# Substitutions in an antibody Fv against a Saccharomycetaceae Sm domain-containing protein

A helical lysine, held between two heavy-chain loops, was the most distinctive residue of the modelled binding site on the target, an Sm domain-containing protein from Saccharomycetaceae. Beside it lay a strand, a patch of hydrophobic side chains and the target's N-terminus.

Target sequence: MMENAVCLKLNDFIGCTLYVSLEKERSLQGTLVAIDAQCNLLLDHVYERTIIPTTTGNKKNDRSLGLVSVPKSSIKSIELKKARLNELTRLKQELLNDIV

Starting Fv: VH: QVQLVESGGGVVRPGRSLRLSCAASGFTFSDFSMNWVRQAPGKGLEWVAYIDNAGKSKYYRDSVKGRFTISRDDSKNTLYLQMNSLRTEDTAVYYCARAKVHVPPSGSPSEIIDVWGLGTTVTVSS VL: DIVMTQSPLSLSVTPGEPASISCRSSQSVVNSNGLTYLDWYLQKPGHSPQLLIYLASNRASGVPDRFSGSGSGTEYTLKISRVEAEDVGVYYCMQTLDWPYTFGQGTKLEIK

The predicted pose of the binder on its target:
């Protein structure tokens, strides 16, 4: 729920660390540096986790990938830390107040 | 592994107080908003209270306002619910629940309760 | 408060057959931002609730694709395309548009 917060758009998250879930139990953590016209994401400082099911449970496979282009069609979900959301909301409110 | 474990439940008479605790592990507690949700015996789920990650925004259901206080201590990775002036209708299993921030394609974020604790039982009877 | 009304309250299904659970809200749970603040939870017997569907139609991590959510305005549906034994439990819808958050009364799913 957004409590009278300013409306945030995807471009407002440039510079933020995002947590991106992909298909096939892959997930990425990285800094959003760009979004193209088709809403594909460019993430930097990417850390990838893949969960591989085994007969005894799930195995986690982690690796550092650097700069990654993420197709919109591969994205299941995007998450953000609450503290970062609070910061972005406050900054956008301050910017809009100054424009009046 | 992400885990929430409640404690502090028990049997008390009406008018008494209890303090519930919820110990968080496997994630950075200070990054998340938290909720308390309860379930009376044989009944459905009922939301009780919310606290944001910074501890500044708090919300309560009307039936507990003025009696219950939600709080958090991030140095101990612990969420609390102070329950005063307990009534028989407060009898329930109390769950703590974590909320994550989801960013949809529109970019308008929302909080989603994604992880629940094991629950602790509170019984208020005369 | 936004009242959430589920139907049916109890459902008995033969394994492999579909199931459908309805949730109706006393007012729209669609925000002006276009998001629908309606989530679905499953509480298996003896367990805590777990997230199934969020924002009306998005499956949570690890939830099989036989689960789907749909609806708009004040009427929402959770569908299970082929019920399995592990799907037994109580299903709840919840709105998070306005305080207080409110749940439906629950729908108990059993296997015939």

All structures and binding changes were computational predictions, not laboratory measurements. Numbering is sequential along each chain and follows no antibody scheme. Binder residues are marked VH or VL, and unmarked residues belong to the target.

In the starting model, that lysine, K82, formed a salt bridge with VH E111 and a backbone hydrogen bond with VH D31, and lay against VH N53 and VH V101. Each design was compared with the reference, meaning the best design up to that point, initially the starting Fv.

## VH Y50A/N53P and VL L97N

Combining VH Y50A/N53P with VL L97N was predicted to weaken binding greatly. In CDR-H2, VH N53 had rested against K82 and hydrogen-bonded to N86, while VH Y50 had grazed K82. VL L97, in CDR-L3, had brushed M1. The design could not be placed reliably on the target, and the loss could not be assigned to one substitution.

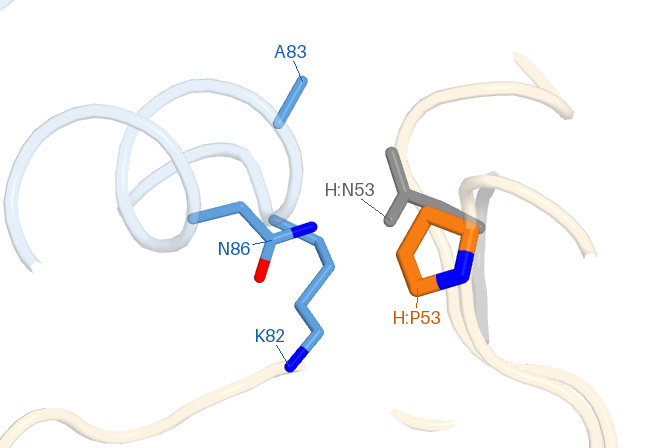
VH N53P overlaid on the reference pose near K82, A83 and N86, with the old side chain gray, the new one orange and target residues blue. In every panel, a dashed line is a polar contact in that particular model; a bond that most other predictions lack is treated as absent in the text.

## VH N53A

VH N53A alone was predicted to be very harmful. Alanine lacks the amide that allowed hydrogen bonding to N86 and offers less surface to K82. No dependable complex emerged, suggesting that this polar contact helped seat CDR-H2 on the helix.

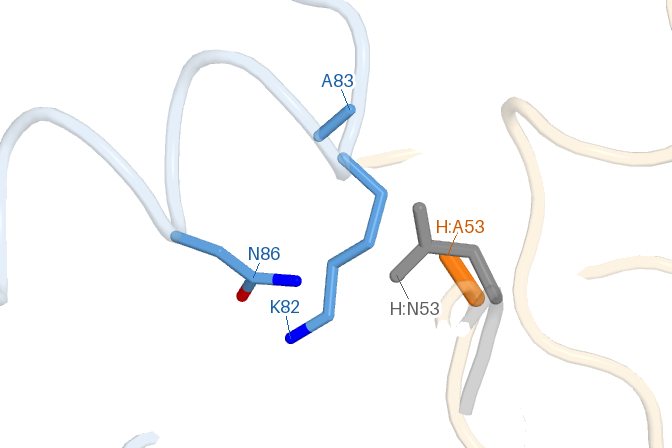
VH N53A overlaid on the reference pose beside K82, A83 and N86.

## VH P109K

The VH P109K design was expected to be a much weaker binder. This CDR-H3 proline had nestled against L8, F13 and L85. Although the new binding mode was uncertain, a long, charged lysine was probably a poor match for that hydrophobic patch.

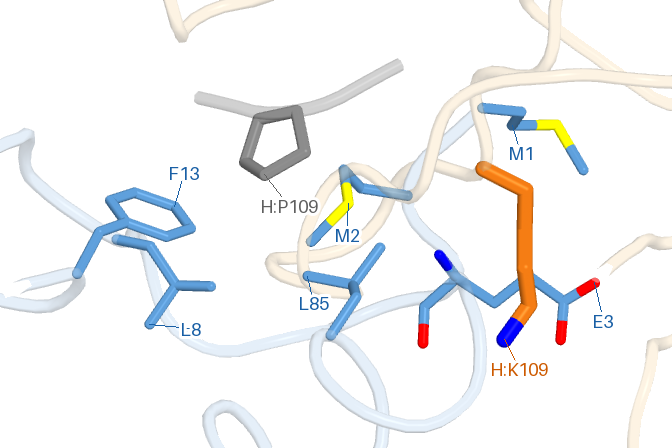
VH P109K superimposed on the reference pose with M1, M2, E3, L8, F13 and L85.

## VH E111D

VH E111D was predicted to impair binding severely. The CDR-H3 glutamate had both lain against K82 and paired with its charge. Aspartate keeps the charge but is one methylene shorter, so reach may have mattered, though no reliable model was available to confirm this.

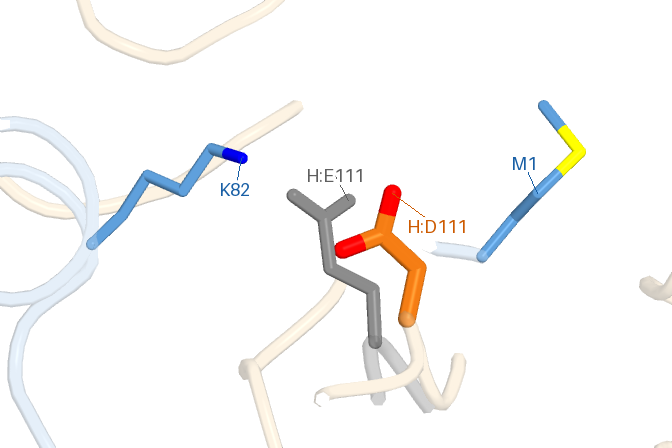
VH E111D overlaid on the reference pose near M1 and K82.

## VH G107E

With VH G107E, the Fv was predicted to bind far more weakly. The CDR-H3 glycine had skimmed L8, K9, L10 and F13, and the variant found no well-defined placement. Glutamate may have crowded this largely nonpolar surface or disturbed a loop shape that depended on glycine.

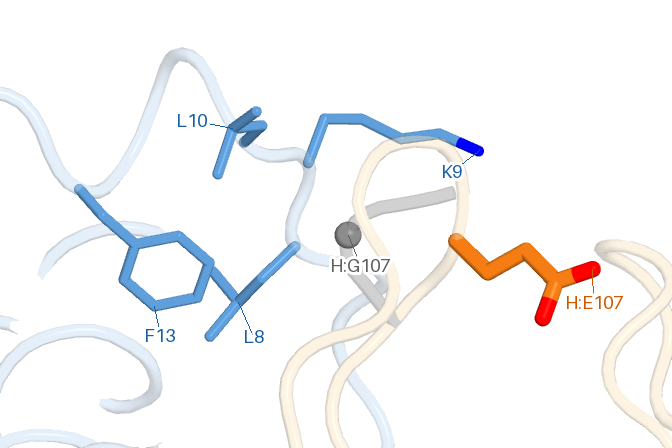
VH G107E with L8, K9, L10 and F13.

## VL T96L

VL T96L was predicted to be harmless but no improvement, and was not retained. The CDR-L3 threonine had made glancing contact with M1, and leucine only brushed M1 and M2. Its extra hydrophobic surface apparently found little to bury.

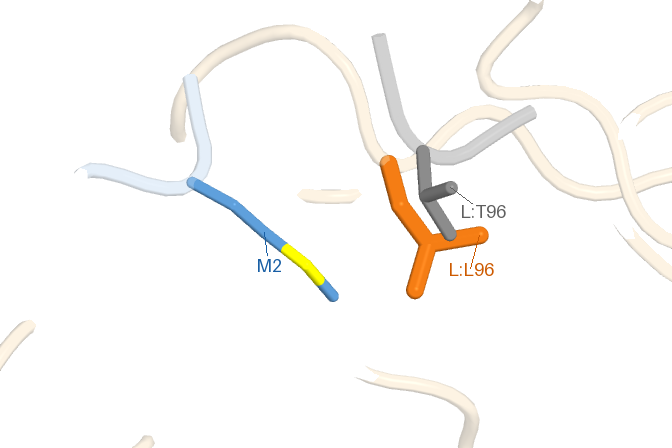
VL T96L beside M2.

## VH P109G

A large weakening of binding was predicted for VH P109G. Glycine removed the ring that had met L8, F13 and L85, and the complex became uncertain. Together with the lysine result, this suggested that proline supplied compact nonpolar surface, loop rigidity or both.

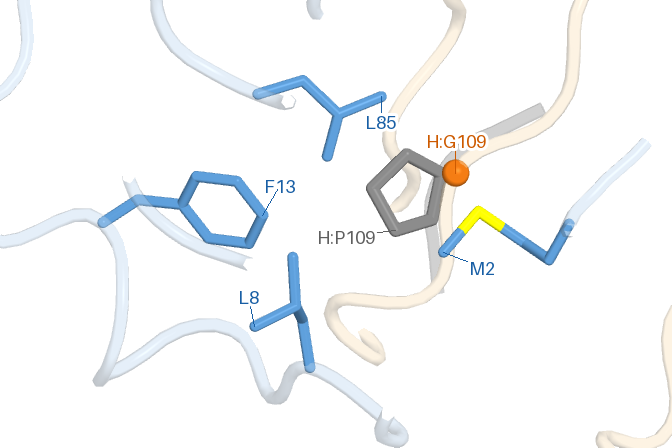
VH P109G superimposed on the reference pose with M2, L8, F13 and L85.

## VH A54N

VH A54N was predicted to improve binding, and this design became the reference. The CDR-H2 alanine had made no consistent target contact, whereas asparagine just reached N86. A polar side chain may have suited that neighbouring amide, but so light a contact explained the gain only partly.

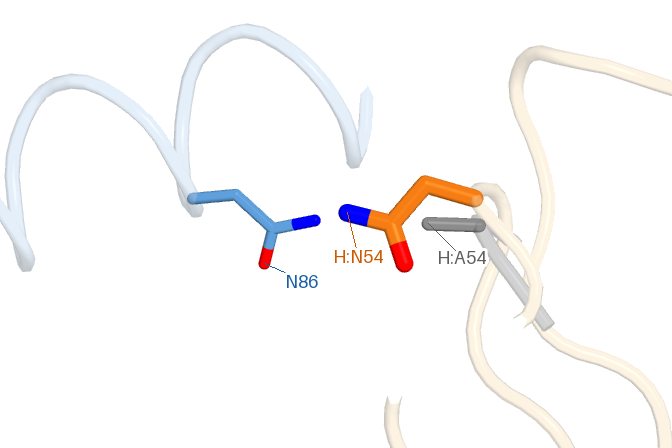
VH A54N beside N86.

## VH S33Q

Adding VH S33Q was predicted to be strongly harmful. The small CDR-H1 serine had sat at the edge of K82. The variant could not be positioned with confidence, perhaps because glutamine crowded the closely surrounded lysine.

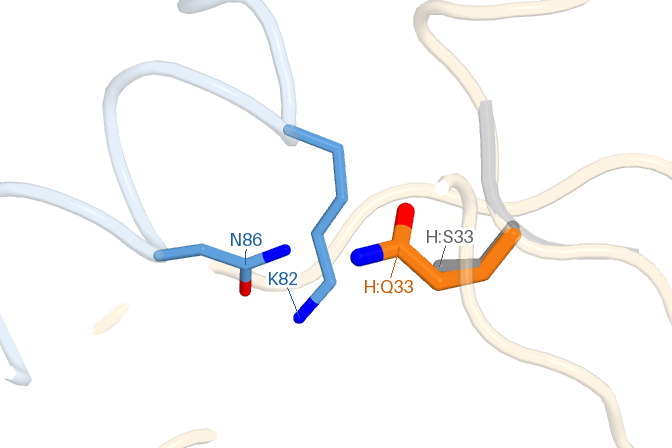
VH S33Q overlaid on the reference pose near K82 and N86.

## VH E111G and VL N31K/S32L

The design carrying VH E111G and VL N31K/S32L was expected to be a far weaker binder, and its placement was unresolved. Glycine removed the VH E111 salt bridge to K82. In CDR-L1, VL N31 had only grazed E3, and VL S32 had lacked a stable contact. Given the aspartate result, the missing glutamate was a plausible cause, but its effect was not isolated.

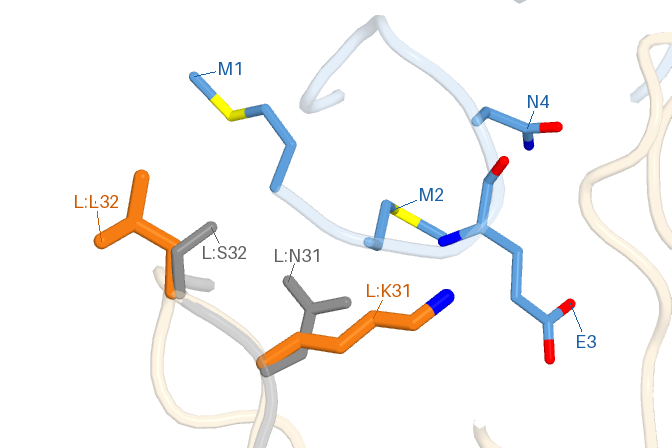
VL N31K/S32L overlaid on the reference pose with M1, M2, E3 and N4.

## VH P105F

VH P105F was predicted to strengthen binding greatly. Proline at this CDR-H3 position had merely brushed L10, whereas phenylalanine settled against C39, K72, I75 and I78. The aromatic ring probably filled a hydrophobic recess, to which the aliphatic part of K72 could contribute. The gain came despite a lost backbone hydrogen bond between VH S108 and L8. The reference now carried VH A54N/P105F.

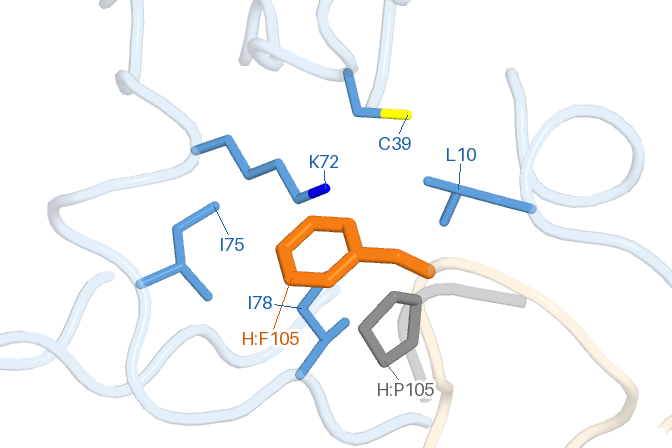
VH P105F among L10, C39, K72, I75 and I78.

## VH F105L/G107R and VL D98N

Together, VH F105L/G107R and VL D98N were predicted to impair binding sharply. Leucine kept contact with K72 and I78 and added L10, but lost C39 and I75. Arginine grazed only L8, where glycine had skimmed L8 and K9. The faint CDR-L3 contact at VL position 98 moved from M1 to E3, and VH V103 gained contact with E79. Poorer filling of the recess was a reasonable explanation, although the other substitutions could also have contributed.

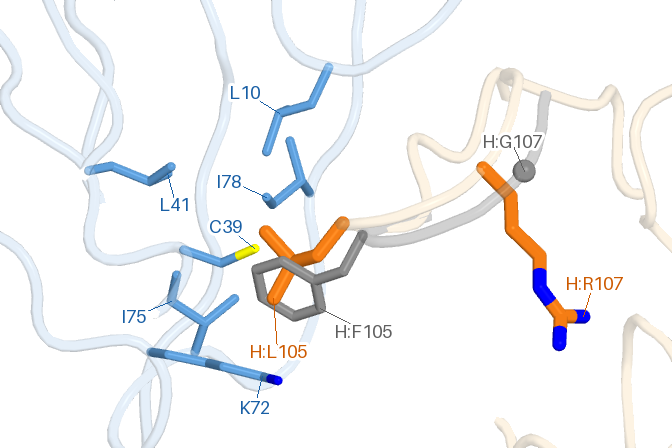
VH F105L/G107R with L10, C39, L41, K72, I75 and I78.

## VH K100Y/V103R and VL W99I

With VH K100Y/V103R and VL W99I, the Fv was predicted to bind much more weakly. In CDR-H3, VH K100 had formed a salt bridge with E79. VH V103 had lain against F13, I78 and L80, its backbone hydrogen-bonded to I78. VL W99 had touched M1 only lightly in this reference. No trustworthy complex resulted. Losing a charge pair and placing arginine among hydrophobic residues could each have hurt, but the effects were not separable.

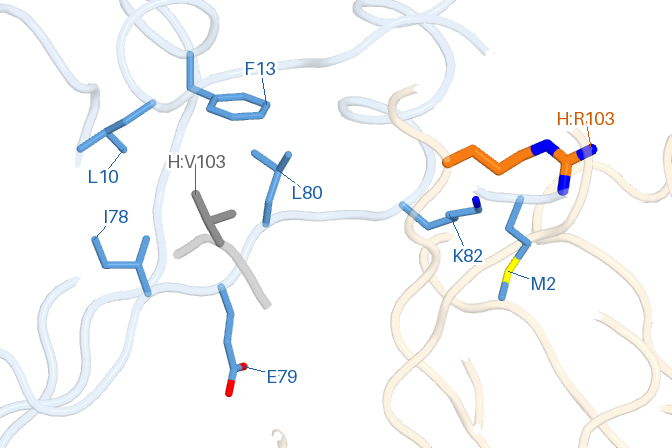
VH V103R superimposed on the reference pose with M2, L10, F13, I78, E79, L80 and K82.

## VH N54D/P104S and VL Y101P

The combination of VH N54D/P104S and VL Y101P was predicted to be helpful, and all three entered the reference. Their own contacts hardly changed: VH D54 still grazed N86, VH S104 in CDR-H3 still brushed L10, and VL P101 in CDR-L3 still lacked a consistent partner.

Elsewhere, VH D52 gained a salt bridge to K82 and a hydrogen bond to N86, and VH P109 exchanged L8 for N4. VH V103 lost its packing against I78, and VH S108 lost a hydrogen bond to the L8 backbone. A shift that strengthened the polar grip on the helix may have outweighed these losses, but no single substitution could be credited.

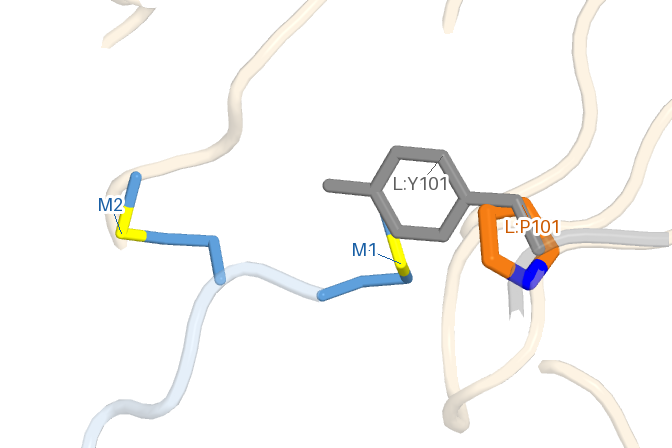
VL Y101P with M1 and M2.

## VH H102Y

VH H102Y was predicted to leave binding essentially unchanged and was not kept. The CDR-H3 histidine had skimmed S77, I78 and E79, while tyrosine lay more fully against S77 and E79. Extra contact with these polar strand residues apparently added little.

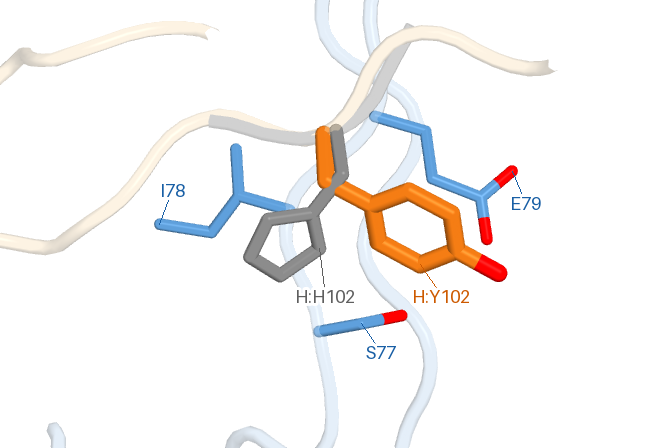
VH H102Y beside S77, I78 and E79.

## VL D98E

The VL D98E design was expected to be neither a stronger nor a weaker binder, so the reference stood. Glutamate preserved the charge and lost aspartate's marginal contact with M1, consistent with a peripheral position.

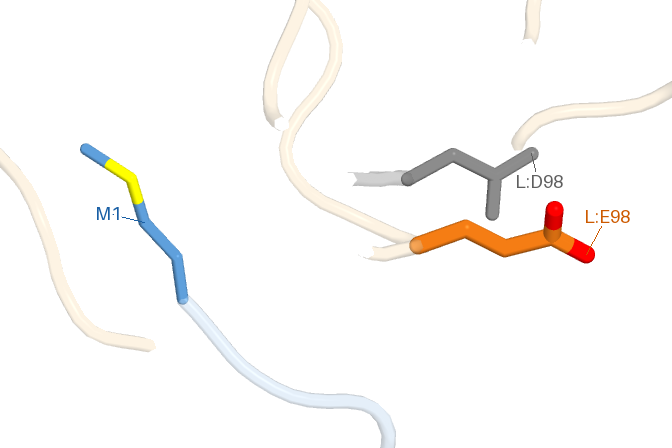
VL D98E with M1.

## VH A54D/P104S/P105F and VL Y101P

The best design overall carried VH A54D/P104S/P105F and VL Y101P. It was predicted to bind far more tightly than the starting Fv, with a confidently modelled interface.

Final Fv: VH: QVQLVESGGGVVRPGRSLRLSCAASGFTFSDFSMNWVRQAPGKGLEWVAYIDNDGKSKYYRDSVKGRFTISRDDSKNTLYLQMNSLRTEDTAVYYCARAKVHVSFSGSPSEIIDVWGLGTTVTVSS VL: DIVMTQSPLSLSVTPGEPASISCRSSQSVVNSNGLTYLDWYLQKPGHSPQLLIYLASNRASGVPDRFSGSGSGTEYTLKISRVEAEDVGVYYCMQTLDWPPTFGQGTKLEIK

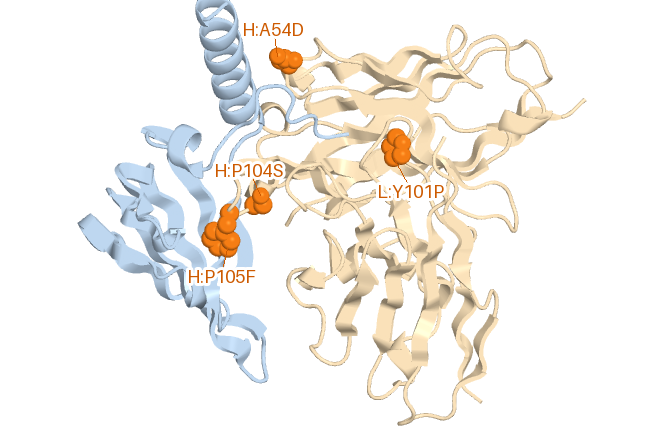
The final complex, with the target pale blue, the binder pale orange and side chains that differ from the start shown as orange spheres.

## What the predictions favored

The predictions favored acidic and polar side chains around the target helix. VH D52 and VH E111 paired with K82, VH D31 paired with K81, and VH D52 and VH N53 hydrogen-bonded to N86. Both asparagine and aspartate at VH position 54 appeared in improved designs.

CDR-H3 carried most of the remaining interface. VH K100 paired with E79, while VH V101 and VH V103 combined nonpolar packing with backbone hydrogen bonds to L80 and I78, respectively. A large aromatic side chain was favored at VH position 105, against C39, K72, I75 and I78, and proline at VH position 109, against L85. The light chain contributed mainly through VL W99 on M1.

The predictions argued against shortening VH E111, removing the VH N53 amide, replacing VH P109 with lysine or glycine, and putting long side chains at VH S33 or VH G107. Added bulk at VH H102, VL T96 or VL D98 brought no predicted benefit.